Engineer: The target is a restriction endonuclease, or possibly one domain of it: MKIVAQYDFNGGKNAVFSKYGAELAQIEAVINSIDSTLYKTKESTEKTMMGKMLFAPMEINKAFKAEFAKIGWKNHKVNCDYVHGEYLPEYKAARATRGQPFRDMDFVKPGTKLGIEVQFGKYAFMVYNVCAKMTIFSNMGLIDTGIEIVPVKNFADEMSTGVSYFEQFAWDLHHRGTANIDIPVLILGIDA

The starting minibinder is: QDAQDQEVADLIFELAAKGADPDLIDAIFIRVLGGGVSEAEFGVTPEEFNELIEMLRELLRRQ

Predicted starting complex, target first:
């Protein structure tokens, strides 16, 4: 795979290039090392595309995990213990809790404050990653800069599941704004 | 393109634009989806999306 697009907010490009240039080179090497054609294994069941081979986004995620693990980059999991007085009195908390709350940053190089997310999924989570998760990790002093790696439209359109894409996200970040997102963030668009 | 997925994304953008506390957005996601939010992104049910929408709309009303 290859980096083909970038968008930044809160000075994300400058922060990455000035503080994390070596880490960006390692991220690009990981991306380049993954041959996406090995994961074009899903046969389309859509009537207009019957028999067309599509990319398996879960297998691509596993490939990223394997390649980052080879260079010693790990997830960073934090447990959450917070009390929310903002719920309405009629809200039934028992249905909303499934266990110990936690947050998990996909990849962090040990000894750095650079947080990395790889997102080949629903648009809600692509947005959540930068609007909530990265900001929270920054407020905890765990990261000072974020990178989110997302497919460009051409690549996303060949996924076996509905996958959101760089062009929509960059447009929404630019036109809807990033108010109250205090972290520098660089969005990388990747192609097959 | 899931209309529910787009509505959740739209609500997060609106909350961010209004200066909502990102901890409250995240608490809604964890409460509905459980502790492994990134692992849930491929298996979110329509009922779970509806619950996210309801809770995010209520948070937006309080801004």
């Amino acid at each position: 795979m290859k980096i083909v697009a970038q968008y930044d907010f809160n000075g994300g490009k400058n922060a990455v290039f000035s503080k994390y240039g070596a880490e960006l080179a390692q991220i690009e090497a990981v991306i380049n090392s993954i041959d996406s054609t090995l994961y074009k294994t899903k046969e389309s069941t859509e009537k207009t595309m019957m028999g067309k081979m599509l990319f398996a986004p879960m297998e691509i995620n596993k490939a990223f995990k394997a390649e980052f693990a080879k260079i010693g980059w790990k997830n960073h999991k934090v447990n959450c213990d917070y009390v929310h007085g903002e719920y309405l009195p009629e809200y039934k908390a028992a249905r909303a809790t499934r266990g110990q709350p936690f947050r998990d940053m996909d990849f962090v190089k040990p000894g750095t404050k650079l947080g990395i997310e790889v997102q080949f999924g629903k648009y809600a989570f692509m947005v959540y990653n930068v609007c909530a998760k990265m900001t929270i990790f920054s407020n905890m002093g765990l990261i000072d800069t974020g990178i989110e790696i997302v497919p460009v439209k051409n690549f996303a359109d060949e996924m076996s599941t509905g996958v959101s894409y760089f062009e929509q996200f960059a447009w929404d970040l630019h036109h809807r704004g990033t108010a109250n997102i205090d972290i520098p963030v660089l969005i990388l668009g990747i192609d097959a | 393109q899931d209309a529910q997925d787009q509505e959740v994304a739209d609500l997060i953008f609106e909350l961010a634009a209004k200066g909502a506390d990102p901890d409250l957005i995240d608490a809604i996601f964890i409460r509905v989806l459980g502790g492994g939010v990134s692992e849930a992104e491929f298996g979110v049910t329509p009922e779970e999306f509806n619950e996210l929408i309801e809770m995010l709309r209520e948070l937006l009303r309080r801004q």

Where do they meet?

Analyst: The binder's first helix lies against target Y123, V127 and R176. Its second reaches target R103, Y128 and the loop residue Y82. The third covers target F125, and the fourth pairs acids with target R95 and R98. These structures, and every gain, loss or tie, are computed estimates rather than measurements.

Engineer: I only have budget for mutants predicted to improve binding. Does D26L with E48Q qualify?

Analyst: It doesn't; predicted binding drops sharply. Binder D26 has a salt bridge to target R103 and a hydrogen bond to target Y128, while binder E48 pairs with target R98. Removing both charges plausibly explains the loss, but the mutant cannot be placed reliably.

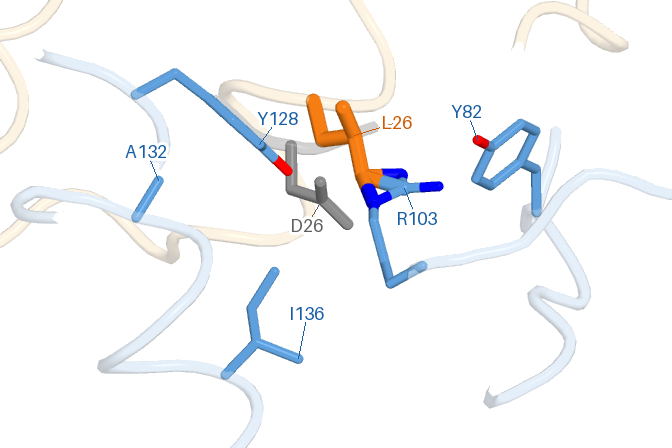
D26L beside target R103 and Y128, with the old side chain gray, the new one orange and target residues blue. In every panel, a dashed line is a polar contact in that particular model; the discussion ignores those that don't recur across predictions.

Engineer: What is the expected affinity change for Q6I, D10E, R31V and M55I?

Analyst: A large decrease. Binder Q6 and R31 hydrogen-bond to target Q168 and Y87 respectively, which isoleucine and valine side chains cannot do. The other substitutions alter the partners of target R176 and Y91. With no dependable structure, the blame stays unassigned.

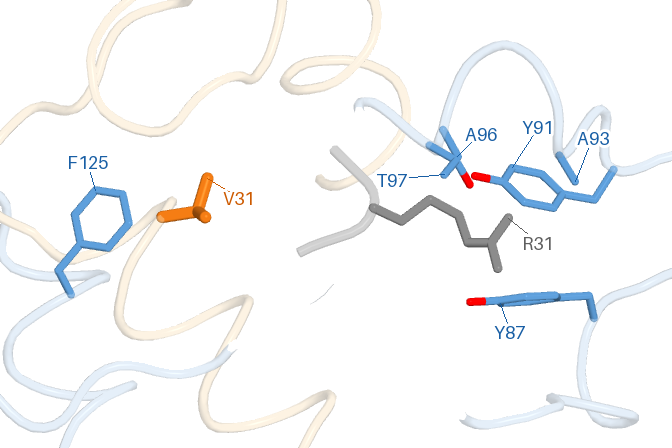
R31V, laid onto the earlier design's pose, near target Y87 and Y91.

Engineer: Do D2Q, D5S, I30W and E41W make it bind better?

Analyst: No, it is predicted to bind worse. Binder W30 spreads over the target loop from R98 to P101, but W41 loses glutamate's hydrogen bond to target Q119. Binder S5 keeps the bonds to the target backbone, and position 2 stays marginal. The extra bulk apparently fails to make up for what it disturbs.

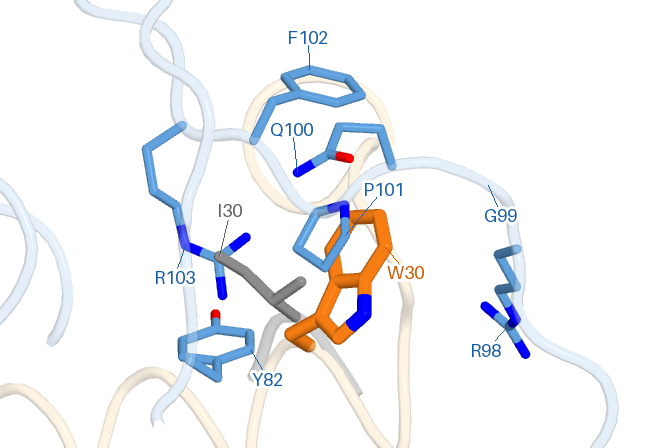
I30W with target Y82 and the stretch from R98 to R103.

Engineer: Explain what A17M, D26P, F42Y and E48L do to binding.

Analyst: They severely impair it in the prediction. Binder M17 gains contact with target I181, but the salt bridges to target R103 and R98 vanish, and binder Y42 leaves target M58 and F120. Proline may also strain the second helix.

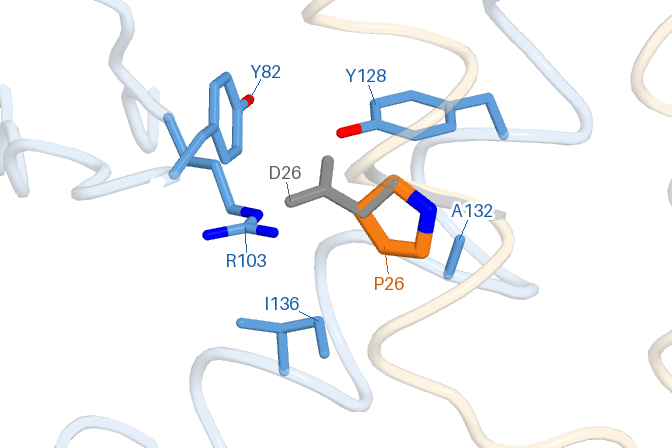
D26P with target R103, Y128 and I136.

Engineer: Do A9Q and D10W weaken binding?

Analyst: Yes, predicted binding is far weaker. Both new residues hydrogen-bond to target R176, but the salt bridge from binder D10 is gone. Binder F13 also loses contact with target Y123 and F169, suggesting that larger neighbours unsettle it.

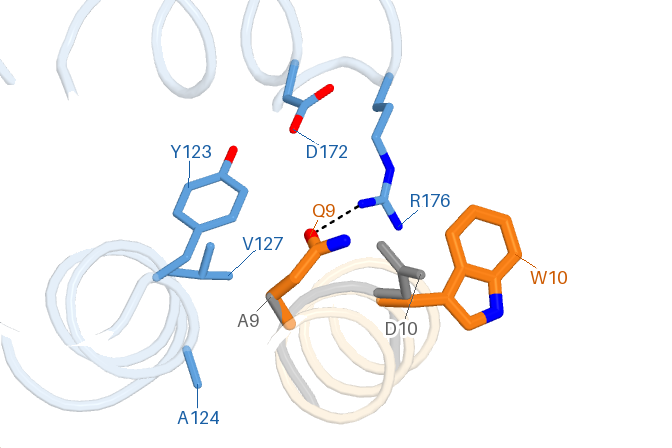
A9Q and D10W with target Y123, V127 and R176.

Engineer: Does the mutant with I30H and G35N represent an improvement?

Analyst: Yes, a predicted improvement, and it becomes the incumbent. Where binder I30 simply rests against target P101 and R103, histidine hydrogen-bonds to target Y82 and the backbone of target F102. Binder N35 settles along target G99 to F102, a stretch glycine only grazes. Polar groups seem to suit this exposed backbone, though neither substitution is tested alone. The bridge from binder E48 to target R98 disappears, so it looks dispensable.

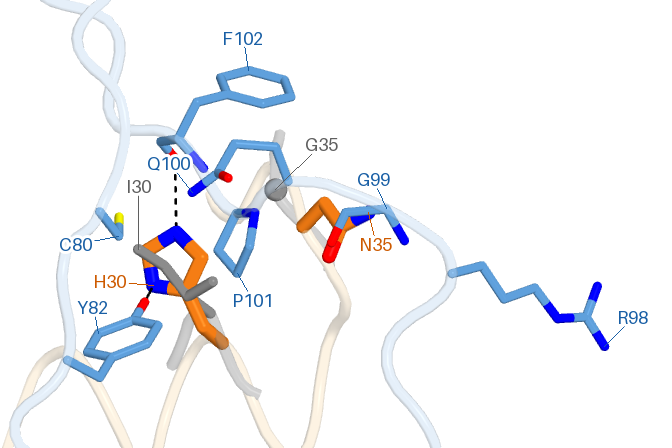
I30H and G35N with target Y82, P101 and F102.

Engineer: On that incumbent, do F13Q, L24Y, H30L and V37W qualify for my budget?

Analyst: They don't; computed binding falls steeply, and no trustworthy arrangement emerges. Binder F13 normally sits among target V127, F169 and L173, a greasy patch ill suited to glutamine. Leucine cannot make histidine's side-chain hydrogen bonds, and tryptophan may crowd target F125 and Y128. Binder L24 has no lasting contact to lose.

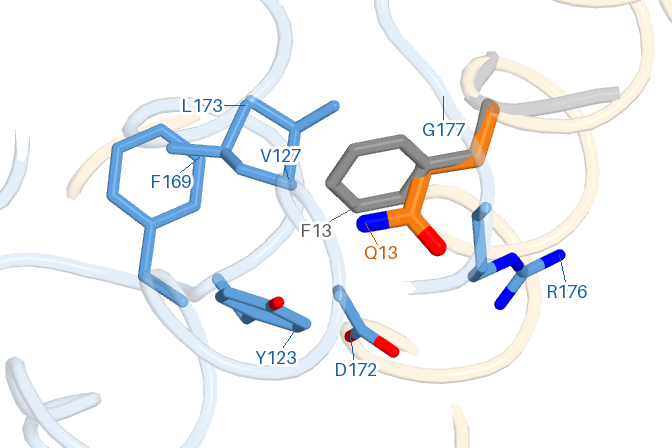
F13Q, laid onto the earlier design's pose, among target V127, F169 and L173.

Engineer: What affinity change is expected from A16V, V37I, E41Q and F42Y?

Analyst: A predicted increase, so all four carry forward. Binder V16 fits against target C131 and I181, where alanine offers little, and I37 keeps valine's partners. Binder Q41 adds a hydrogen bond to target Q119, while Y42 extends to target P57 and retains target M58 and F120. Modest enlargement probably improves the fit. F42Y also appears in an earlier losing mutant, so context matters.

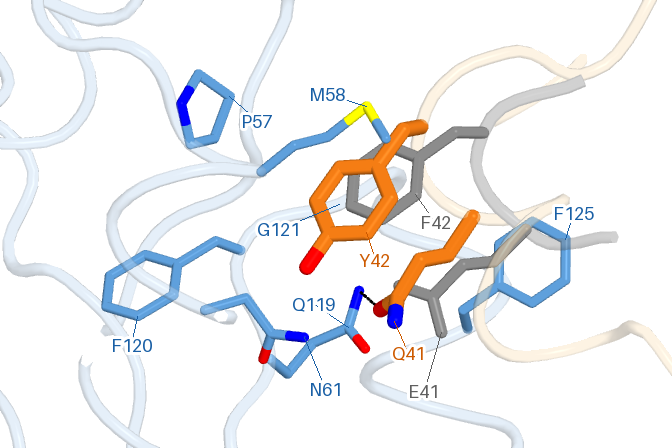
F42Y and E41Q with target P57, M58, Q119 and F120.

Engineer: Do G19L and G34D make it bind better?

Analyst: No, it is modelled as binding much worse. Neither glycine makes substantial contact, and the mutant's placement is uncertain, so contacts don't explain this. These binder loops may need glycine's small size or backbone freedom.

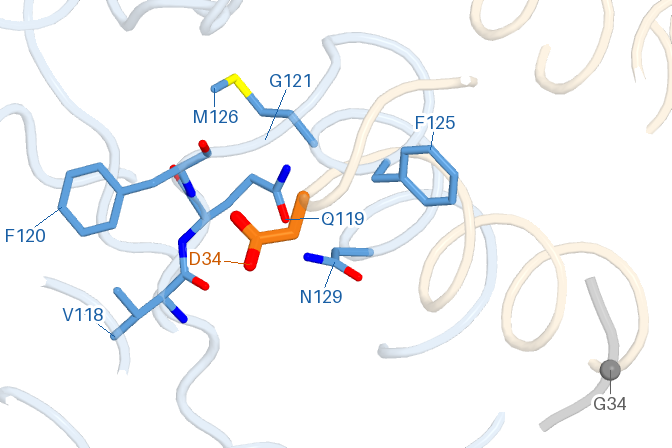
G34D, laid onto the earlier design's pose, near target Q119, F120 and F125.

Engineer: Explain the effect of A9S, F13L and I25V.

Analyst: They impair predicted binding. Binder L13 still touches target V127 but no longer reaches target F169 or L173, which suggests it underfills that patch. Binder S9 gains a hydrogen bond to the backbone of target A124, and V25 stays on target A132. Binder D10 also ends up near target D172, a possible repulsion.

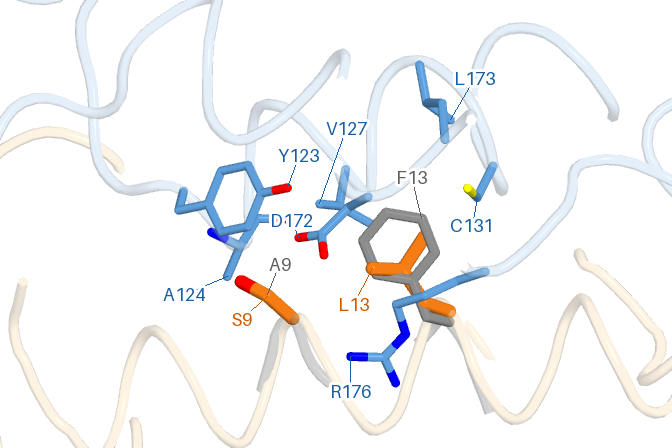
F13L and A9S with target Y123, A124, V127 and L173.

Engineer: Do F13N, P22A, D26N and F29M weaken binding?

Analyst: Yes, greatly, by the prediction. There is no reliable structure, but the substitutions remove the ring at binder position 13, the charge facing target R103, the ring against target F125 and Y128, and the proline against target T135 and I136. Any of these could matter.

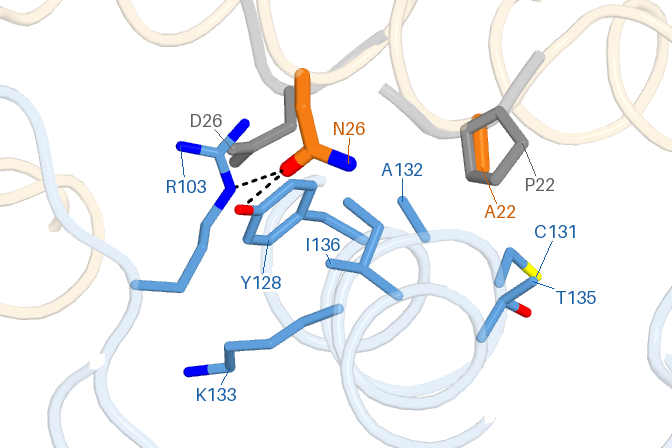
D26N and P22A with target R103, Y128, T135 and I136.

Engineer: Are E14R, D23E and D26E an improvement?

Analyst: Yes, a computed improvement, making this the incumbent. Binder D23 hardly reaches the target, whereas the longer E23 forms a salt bridge with target R103 and leans on target I136. Binder E26 preserves aspartate's bridge to that arginine and its hydrogen bonds to target Y82 and Y128. Binder position 14 stays peripheral. The added bridge is a likely contributor, though it isn't isolated.

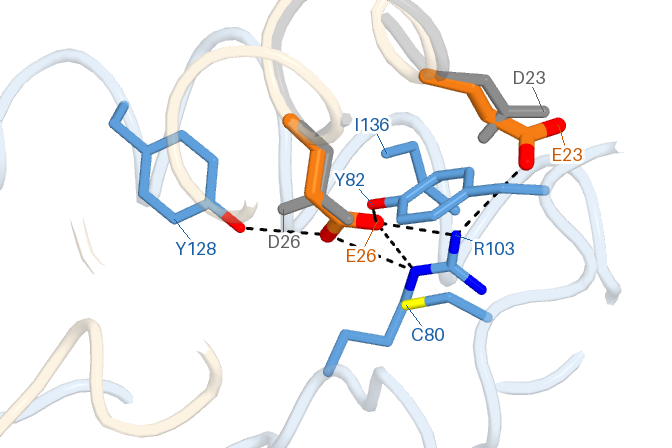
D26E and D23E with target Y82, R103 and Y128.

Engineer: Do Q6S, V16F, K18R and V44A earn a place in the budget?

Analyst: They don't; predicted binding is about flat, and the incumbent stays. Binder F16 adds contact with target A132, but S6 loses the hydrogen bond to target Q168, and binder E26 loses its bond to target Y128. Binder positions 18 and 44 keep their partners. Gains and losses may cancel.

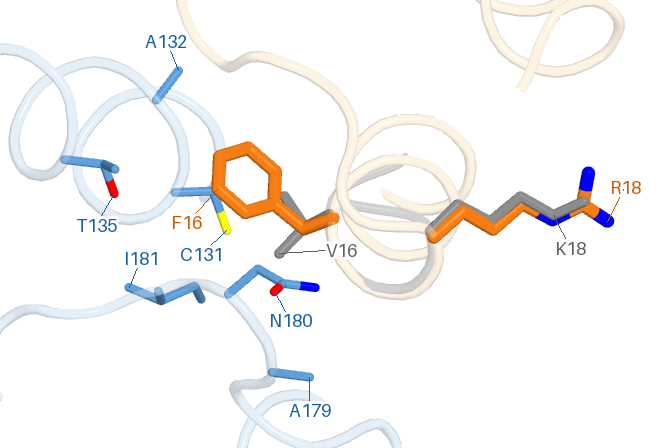
V16F and K18R with target C131, A132, N180 and I181.

Engineer: What is the expected affinity change for Q6M and V8W?

Analyst: A large decrease, with no credible bound arrangement. Methionine cannot replace glutamine's hydrogen bond to target Q168, although the previous mutant loses that bond at no net cost. Crowding is plausible, since tryptophan replaces a small valine lying against target A124.

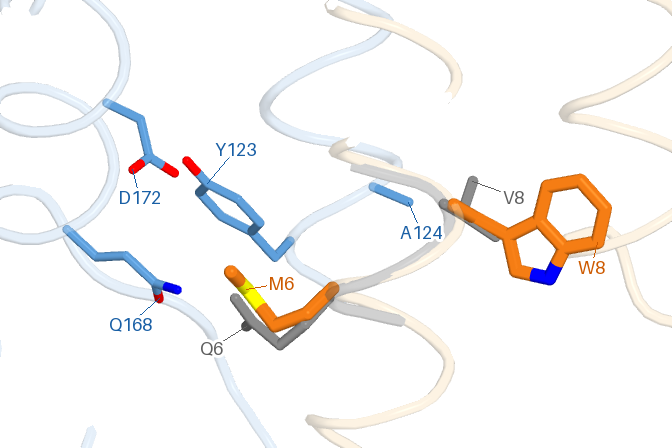
Q6M and V8W with target Y123, A124 and Q168.

Engineer: Do E23F, N35D and F49W make it bind better?

Analyst: No, it is expected to bind worse. Binder F23 keeps touching target I136 but gives up the bridge to target R103. Binder D35 loses the hydrogen bonds to the backbone of target R98 and Q100, probably because aspartate lacks asparagine's donor group. New packing by binder W49 on target K122, A124 and F125 apparently cannot compensate.

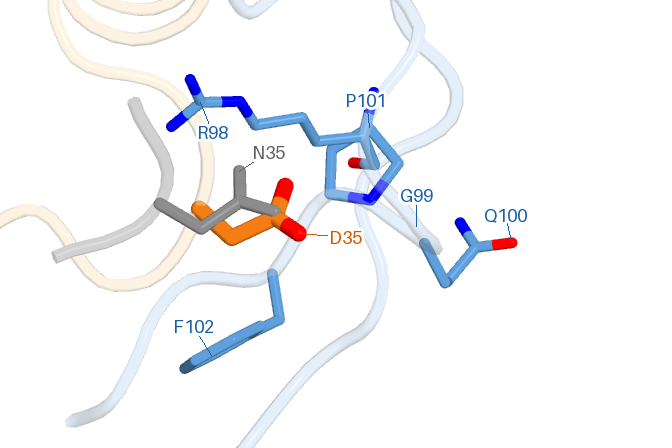
N35D beside target R98 to F102.

Engineer: Explain what D10Y and I25M do.

Analyst: They badly impair modelled binding. Binder D10 pairs with target R176 and binder I25 rests on target A132, but neither replacement holds a stable contact, and the binder shifts position. Losing those supports may be what moves it.

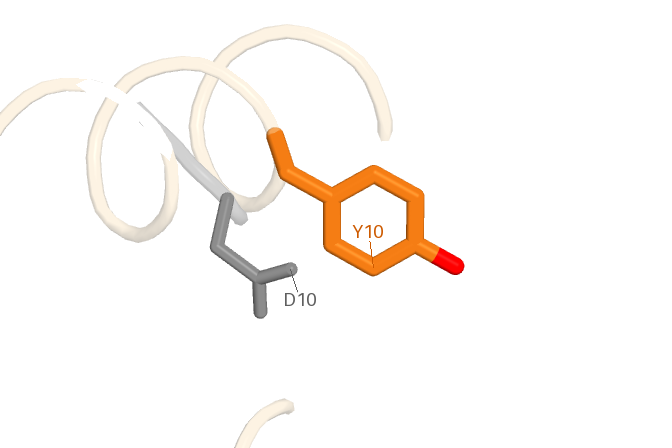
D10Y, with the old binder laid onto the new pose.

Engineer: Which design comes out best overall?

Analyst: The incumbent carrying E14R, A16V, D23E, D26E, I30H, G35N, V37I, E41Q and F42Y. It is predicted to bind far better than the start, with a confidently modelled interface. Its sequence is: QDAQDQEVADLIFRLVAKGADPELIEAIFHRVLGNGISEAQYGVTPEEFNELIEMLRELLRRQ

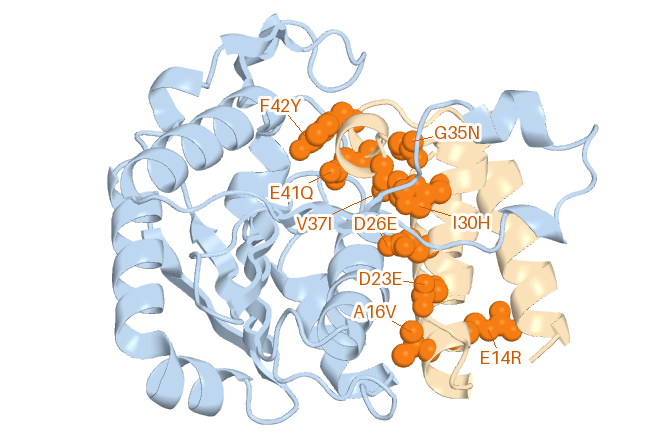
The whole final complex, with the target pale blue, the binder pale orange and side chains that differ from the start as orange spheres.

Engineer: What does this target want from a binder?

Analyst: The substitutions come in groups, so preferences at single positions are inferences. The predictions favor a hydrophobic centre: binder F13 against target V127, F169 and L173, binder F29 and I37 against target F125 and Y128, and a nonpolar residue at binder position 16 beside target C131.

Around that centre, they favor aspartate at binder position 10 for target R176, and glutamates at binder positions 23 and 26 for target R103. Binder H30 and N35 supply hydrogen bonds to the target backbone between R98 and F102, while binder Q41 and Y42 bond to target Q119 and N61 respectively.

They disfavor removing those acids, shrinking binder F13, replacing the binder's loop glycines 19 and 34 together, and trading polar bonds for bulk. Every mutant that introduces tryptophan fares worse, even when it touches more of the target.